A methionine on a strand of the target, a bacterial CarD-like/TRCF RNAP-interacting domain-containing protein, lay at the heart of this site. Its backbone paired with a strand of an 83-residue minibinder, while its side chain met both that strand and a binder helix. All structures here were predicted, and every change in binding was a computational model's judgment of those interfaces rather than a measurement.

Target: MFKVGDKVIHNSYGLCEIATIENQDTYYGKQNCYIIYMQKTKIMIPVVHAEMLRYPIKKEEVVKVLEVLGKTDGLSDEIPCKERIKVFTEKLVSNDILKIAEVLRNLTGLDTVDKLKGPEKNLFERINKILSDEISFVQNISKQEAQRLIHTCLKKIRESAKCHKK

Starting binder: MKKEAKKEFKKEIKKLMKKYKVEVDAQVYGGRLSPAYKFKEPNENESEAVSVIEGLAESAEKNKGLTPEEVADAVEEAVEELQ

The two are predicted to dock like this:
Amino acid sequence: MFKVGDKVIHNSYGLCEIATIENQDTYYGKQNCYIIYMQKTKIMIPVVHAEMLRYPIKKEEVVKVLEVLGKTDGLSDEIPCKERIKVFTEKLVSNDILKIAEVLRNLTGLDTVDKLKGPEKNLFERINKILSDEISFVQNISKQEAQRLIHTCLKKIRESAKCHKK
Amino acid sequence: MKKEAKKEFKKEIKKLMKKYKVEVDAQVYGGRLSPAYKFKEPNENESEAVSVIEGLAESAEKNKGLTPEEVADAVEEAVEELQ
């Protein structure tokens, strides 16, 4: 259960802060809702349905994330897009940052050879934001530096993807 | 039948999102719908909006036989069509 002031990671919006908890009269009765502000938008999440939220990883776990990003393993582009999307989505909703890093690596490989489809492009942008926000926060570095760090780690999968598909 | 139920749900959820000026982001976790309610202009009807939308989704699952995945897909399509 999260508290007011907690920094959390939302699997769609990235780094957020629990601004307040409001009691609401809803269909299922009185329920507490987390309130998050993203710029001017008020986001209301019932506490009982808050599976999309997690705490940021610990600082010492960042190296494991970067190691996953630096691998050259990827899903074959011969796998149909609908099957790839299913696998990627399952990993995203697992709330396991190492699995989320694997998805970004695979999407980067596909992007390098122009094999990303529309839904995968949306996922690619979403996961980049999630990981950039989280690494920036945990390492206390700028978002730009976090993005550059991630981009550097993904160099190997980009090079591998070019070698395997001419 | 299920195709018609999903189309009817999408039509209704679009009406509610317009009425309450709310955007719904629905995902499925562990076989359950996990919604987030986004209000660009906070107002006094937020509790009512959540309640009415929860009821519509509940009816779609229990009374119309939609799976949580089908409900979430319909919500996403409704959001895209309102863009």
């Amino acid at each position: 259960m999260f508290k007011v002031g907690d920094k959390v990671i939302h699997n769609s919006y990235g780094l957020c802060e629990i601004a307040t908890i409001e009691n609401q009269d809803t269909y299922y009765g009185k329920q507490n809702c987390y309130i998050i502000y993203m710029q001017k938008t008020k986001i209301m999440i019932p506490v009982v349905h808050a599976e999309m939220l997690r705490y940021p990883i610990k600082k010492e776990e960042v190296v494991k994330v970067l190691e996953v990003l630096g691998k050259t393993d990827g899903l074959s582009d011969e796998i149909p897009c609908k099957e790839r999307i299913k696998v990627f989505t399952e990993k995203l909703v697992s709330n396991d940052i190492l699995k989320i890093a694997e998805v970004l690596r695979n999407l980067t490989g596909l992007d390098t050879v122009d094999k990303l489809k529309g839904p995968e492009k949306n996922l690619f942008e979403r996961i980049n934001k999630i990981l950039s926000d989280e690494i920036s926060f945990v390492q206390n570095i700028s978002k730009q530096e976090a993005q550059r760090l991630i981009h550097t780690c993904l160099k190997k999968i980009r090079e591998s993807a070019k070698c395997h598909k001419k | 039948m299920k195709k018609e139920a999903k189309k009817e749900f999408k039509k209704e959820i679009k009406k509610l999102m317009k009425k309450y000026k709310v955007e719904v982001d629905a995902q499925v976790y562990g076989g359950r719908l996990s919604p987030a309610y986004k209000f660009k202009e906070p107002n006094e009807n937020e509790s009512e909006a959540v309640s009415v939308i929860e009821g519509l989704a509940e009816s779609a699952e229990k009374n119309k036989g939609l799976t949580p995945e089908e409900v979430a897909d319909a919500v996403e399509e409704a959001v895209e069509e309102l863009q």

That methionine was the target's M44. The binder's second strand ran along the target from K42 toward H49, its first strand reached N11 to Y13, and its second helix lay against Q24 to Y28. Each round mutated the parent sequence, the best design up to that point.

## Round 1

The mutation was E to Q at position 54, a helix residue that hydrogen-bonded to the target's T26, Q31 and Y27 backbone and packed against Y27 and Y28. It was expected to help, and was carried forward. Glutamine kept all those contacts, so a neutral amide may simply suit these aromatic surroundings better than a charge.

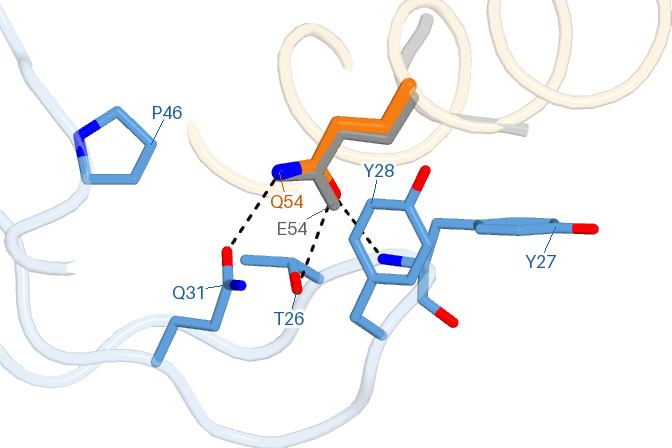
E to Q at position 54 near the target's T26, Y27, Y28 and Q31, with the old side chain gray, the new one orange and target residues blue. Dashes in these pictures mark polar contacts in a single prediction; the text follows the consensus of the predictions, so the two can differ.

## Round 2

A to R at position 36 came with Y to V at position 37. The alanine had touched the target's I45, and the tyrosine had paired with the M44 backbone and lain against M44 and P46. Together they were expected to hurt badly. No reliable complex emerged; crowding at I45 or loss of the ring could be responsible.

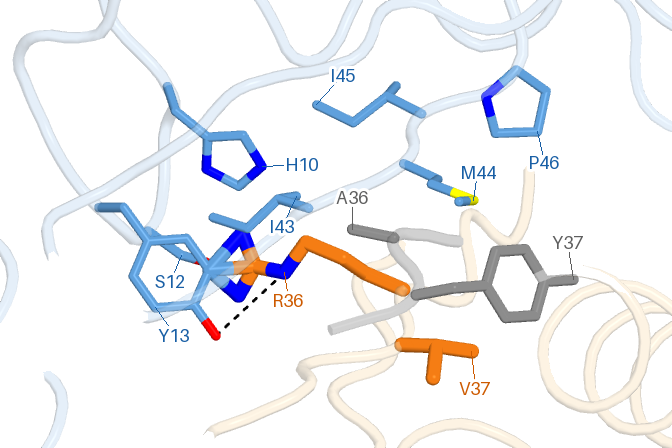
Mutations at positions 36 and 37 beside the target's M44, I45 and P46.

## Round 3

K to E at position 38 replaced a strand lysine resting on the target's Y13, T41 and I43. This was expected to hurt severely. The binder could not be placed with confidence, perhaps because a shorter, acidic side chain covers that largely nonpolar patch poorly.

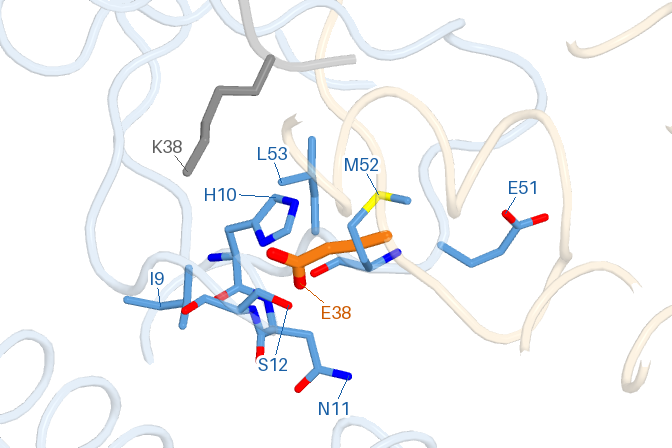
K to E at position 38, laid onto the parent's pose, with the target's H10, N11 and S12.

## Round 4

D to T at position 25 accompanied A to R at position 36. The aspartate had hydrogen-bonded to the target's S12 and touched Y13, while the alanine sat on I45. The pair was expected to hurt greatly. Arginine reached the target's H10 as well as I45, but threonine made no stable contact and the binder's K38 left Y13. Either mutation could have disturbed this corner.

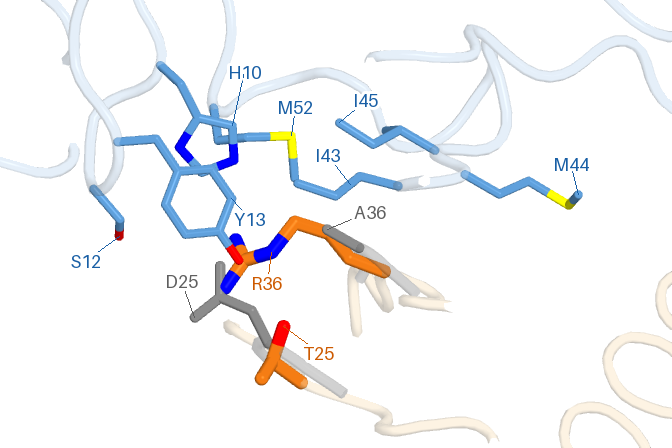
Mutations at positions 25 and 36 near the target's H10, S12, Y13 and I45.

## Round 5

S to L at position 34 removed a hydrogen-bond partner of the target's E51, and A to K at position 36 changed the residue over I45. The combination was expected to hurt heavily, leaving no trustworthy pose. A long, basic residue at 36 again accompanied a large loss, suggesting limited room, though it was never tested alone.

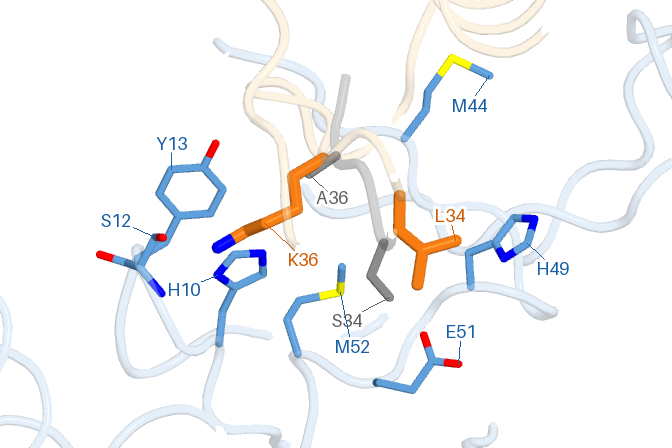
Mutations at positions 34 and 36, laid onto the parent's pose, near the target's H49 and E51.

## Round 6

K to W at position 38 revisited the contact with the target's Y13, T41 and I43. Tryptophan was expected to hurt a great deal. The binding arrangement became uncertain, possibly because a broad, rigid ring cannot follow the path of a slender lysine.

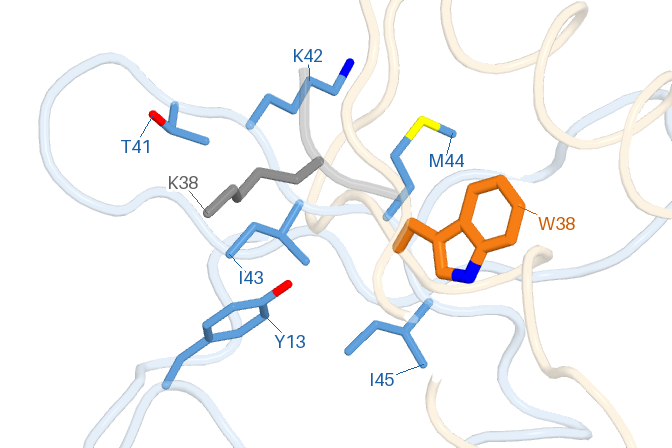
K to W at position 38, laid onto the parent's pose, beside the target's Y13, T41 and I43.

## Round 7

D to N at position 25, which contacted the target's S12 and Y13, was paired with F to L at position 39, which bonded to the K42 backbone and covered M44. These were expected to hurt. Asparagine held S12 but lost Y13; leucine kept its predecessor's contacts and added packing on K42. The missing charge or the missing ring might explain the loss.

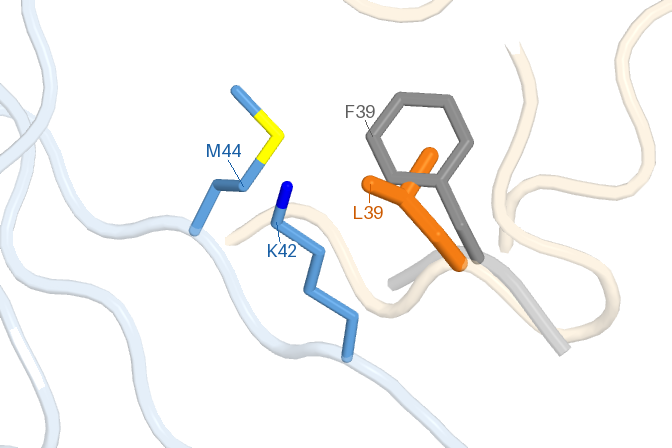
F to L at position 39 beside the target's K42 and M44.

## Round 8

The mutations were S to A at position 34 and S to T at position 51. The first serine had hydrogen-bonded to the target's E51; the second had touched T26 and bonded to the Y27 backbone. They were expected to help, and both entered the parent sequence. Alanine settled against the target's H49, while threonine bonded to the target's D25 backbone and packed on T26 and Y27. The added nonpolar contact may have mattered, though neither mutation was isolated.

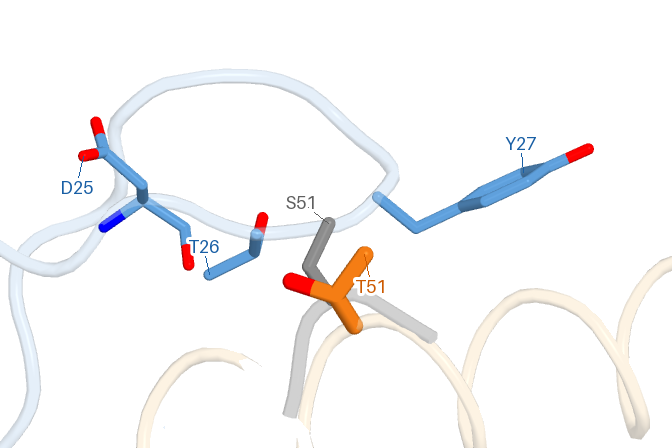
S to T at position 51 beside the target's D25, T26 and Y27.

## Round 9

K to Q at position 38, over the target's Y13, T41 and I43, was combined with Q to I at position 54, which bonded to T26, Q31 and the Y27 backbone. This was expected to hurt sharply. No convincing pose remained. Isoleucine cannot form side-chain hydrogen bonds, but losing the lysine might have been enough by itself.

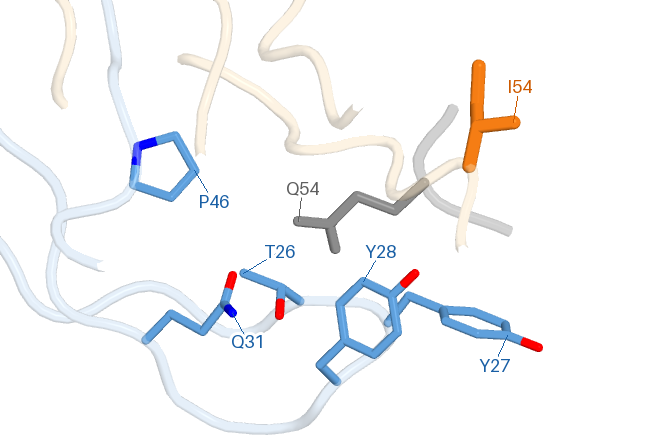
Q to I at position 54, laid onto the parent's pose, near the target's T26, Y27, Y28 and Q31.

## Round 10

R to Y at position 32 replaced an arginine that bonded to the target's V48 backbone and formed a salt bridge with E51. Alongside it, P to Q at position 42 altered a loop contact with the target's K42. The two were expected to hurt. Tyrosine leaned on the target's H49, and glutamine found no lasting partner. Losing the arginine's charge or the proline's rigidity could have contributed.

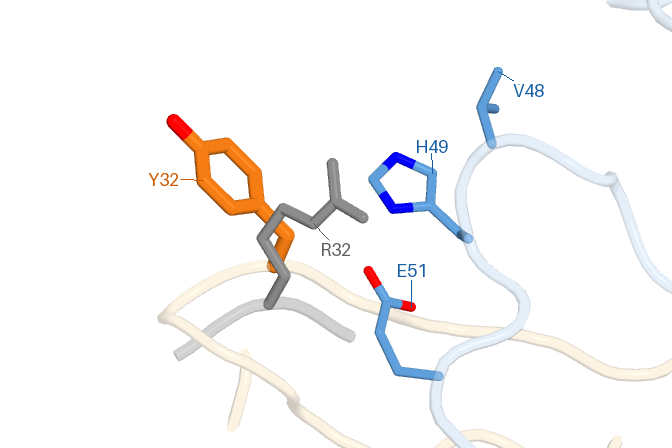
R to Y at position 32 near the target's V48, H49 and E51.

## Round 11

Q to E at position 54 restored the original residue among the target's T26, Y27, Y28 and Q31. The reversal was expected to hurt. Glutamate kept the tyrosine contacts but lost the bonds to T26 and Q31. It had made both in the starting design, so charge seemed the more consistent explanation.

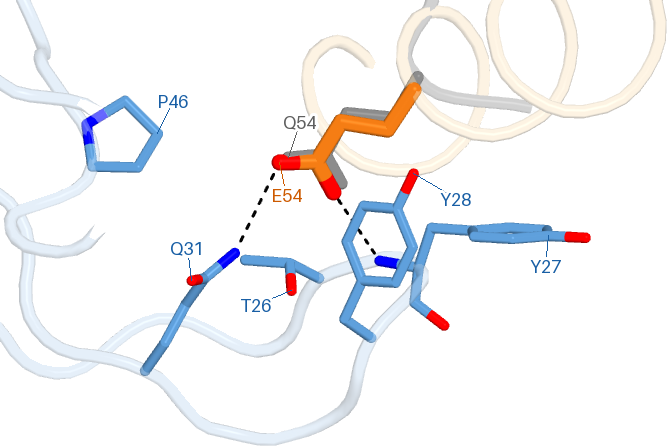
Q to E at position 54 among the target's T26, Y27, Y28 and Q31.

## Round 12

V to L at position 50 lengthened a helix residue packed against the target's T26. This was expected to hurt considerably. The model could not settle on a complex, suggesting too little space for one more carbon and a different branch point.

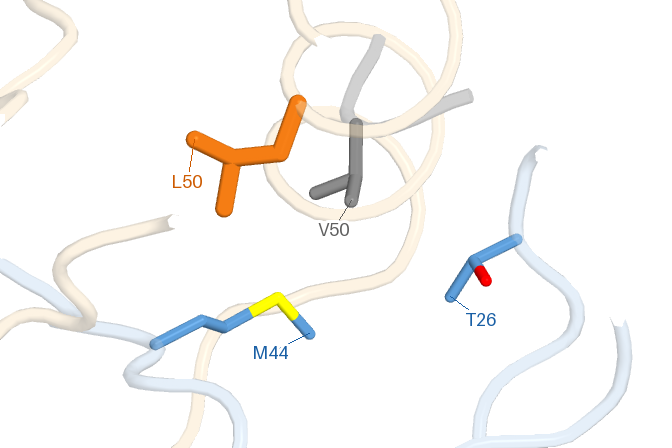
V to L at position 50, laid onto the parent's pose, near the target's T26 and M44.

## Round 13

R to K at position 32 changed the partner of the target's V48 backbone and E51. It was expected to make little difference, and the parent sequence stayed. Lysine held no consistent contact, so the arginine's bonds were apparently dispensable, at least with the charge retained.

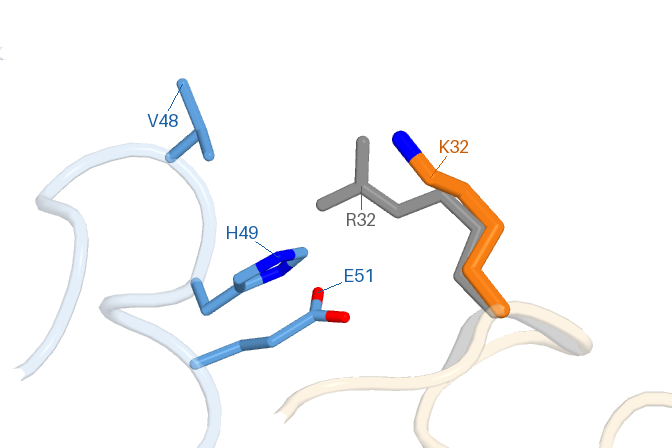
R to K at position 32 near the target's V48, H49 and E51.

## Round 14

A to E at position 34 and P to S at position 35 replaced two residues lying on the target's H49. They were expected to neither help nor hurt, and were not kept. Glutamate touched the target's H49 and E51 and bonded to the E51 and M52 backbone, while serine made a backbone hydrogen bond with H49. The binder's R32 lost its salt bridge, so gains and losses may have balanced.

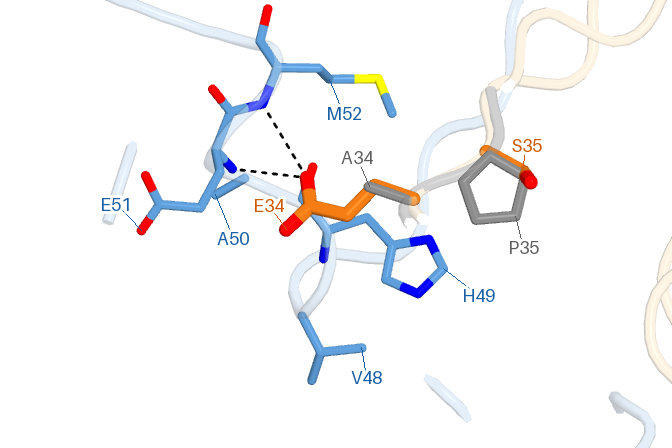
Mutations at positions 34 and 35 beside the target's H49, E51 and M52.

## Round 15

D to E at position 25 and E to Q at position 80, in the third helix, changed hydrogen-bond partners of the target's S12 and N122, respectively. The pair was expected to hurt. Glutamate still bonded to S12 and also pressed against it, but glutamine only grazed N122. Either extra length at 25 or the lost bond at 80 might account for it.

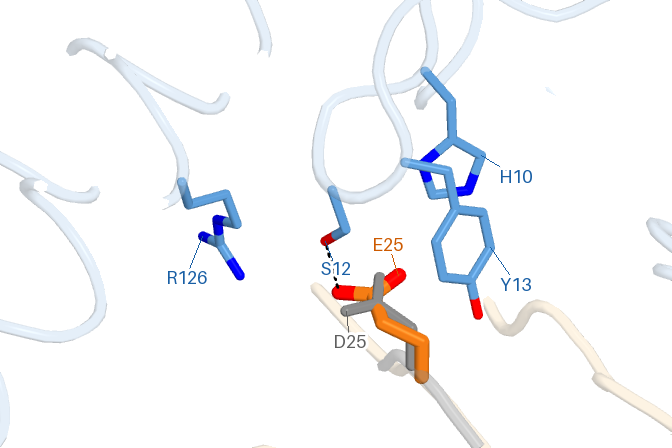
D to E at position 25 near the target's S12 and Y13.

## Round 16

L to F at position 33, which just brushed the target's H49, came with K to V at position 38, over Y13, T41 and I43. These were expected to hurt. Phenylalanine remained peripheral, and valine kept Y13 and I43 but missed T41. The binder's P35 also lost the target's H49, and its Y37 stopped packing on M44, hinting at a looser strand.

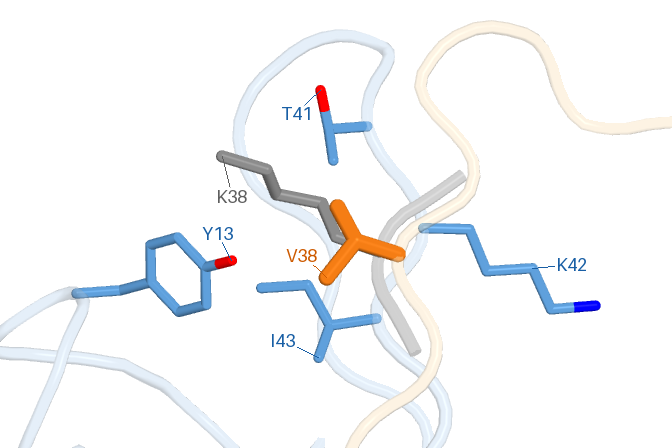
K to V at position 38 beside the target's Y13, T41 and I43.

## Round 17

D to Q at position 25 altered the hydrogen-bond partner of the target's S12. It was expected to hurt. Glutamine kept the bond and added packing on S12, so the contacts did not explain the result. Taken with the earlier variants, it suggested a preference for a side chain both short and acidic.

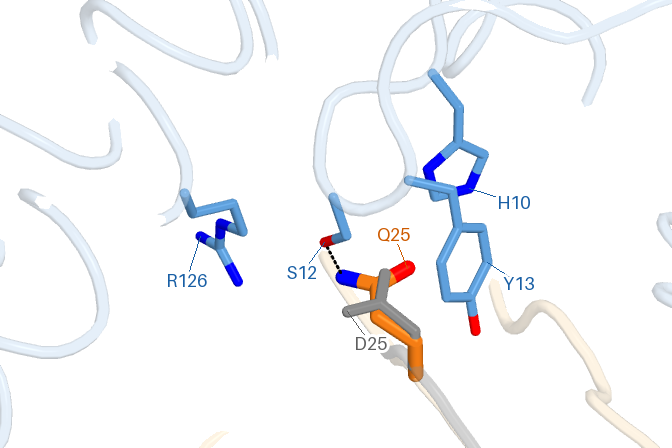
D to Q at position 25 near the target's S12 and Y13.

## The resulting design

The best design came from round 8, carrying A34, T51 and Q54, and was predicted to bind better than the start, with a confidently modelled interface.

Final binder: MKKEAKKEFKKEIKKLMKKYKVEVDAQVYGGRLAPAYKFKEPNENESEAVTVIQGLAESAEKNKGLTPEEVADAVEEAVEELQ

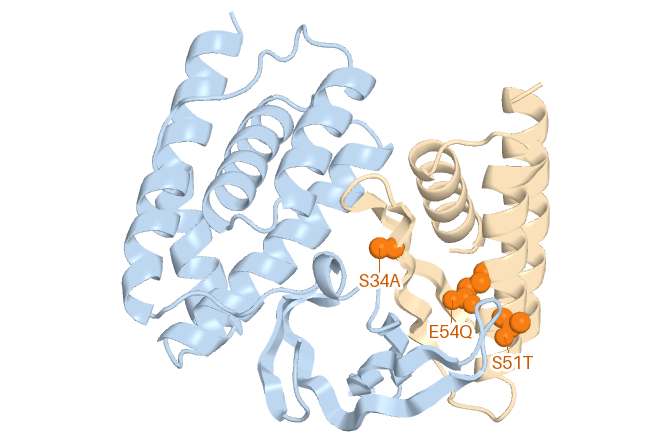
The final complex, with the target pale blue, the binder pale orange and side chains differing from the start as orange spheres.

The predictions favored a binder strand paired with the target's K42 and M44 backbone, with aromatic Y37 and F39 covering M44. On that strand they favored a small residue at 36 against the target's I45, and lysine at 38 across Y13, T41 and I43. On the binder helix, they favored compact valine at 50 and neutral, hydrogen-bonding glutamine at 54 against the target's T26 to Y28. Threonine at 51 was favored jointly with alanine at 34, and aspartate at 25 best suited the target's S12.

The edge near the target's H49 tolerated some variation at binder positions 32, 34 and 35. The clearest things to avoid were glutamate or tryptophan at 38, leucine at 50, glutamate at 54 and glutamine at 25. Long, basic residues at 36 were also disfavored, though only in combination with other mutations.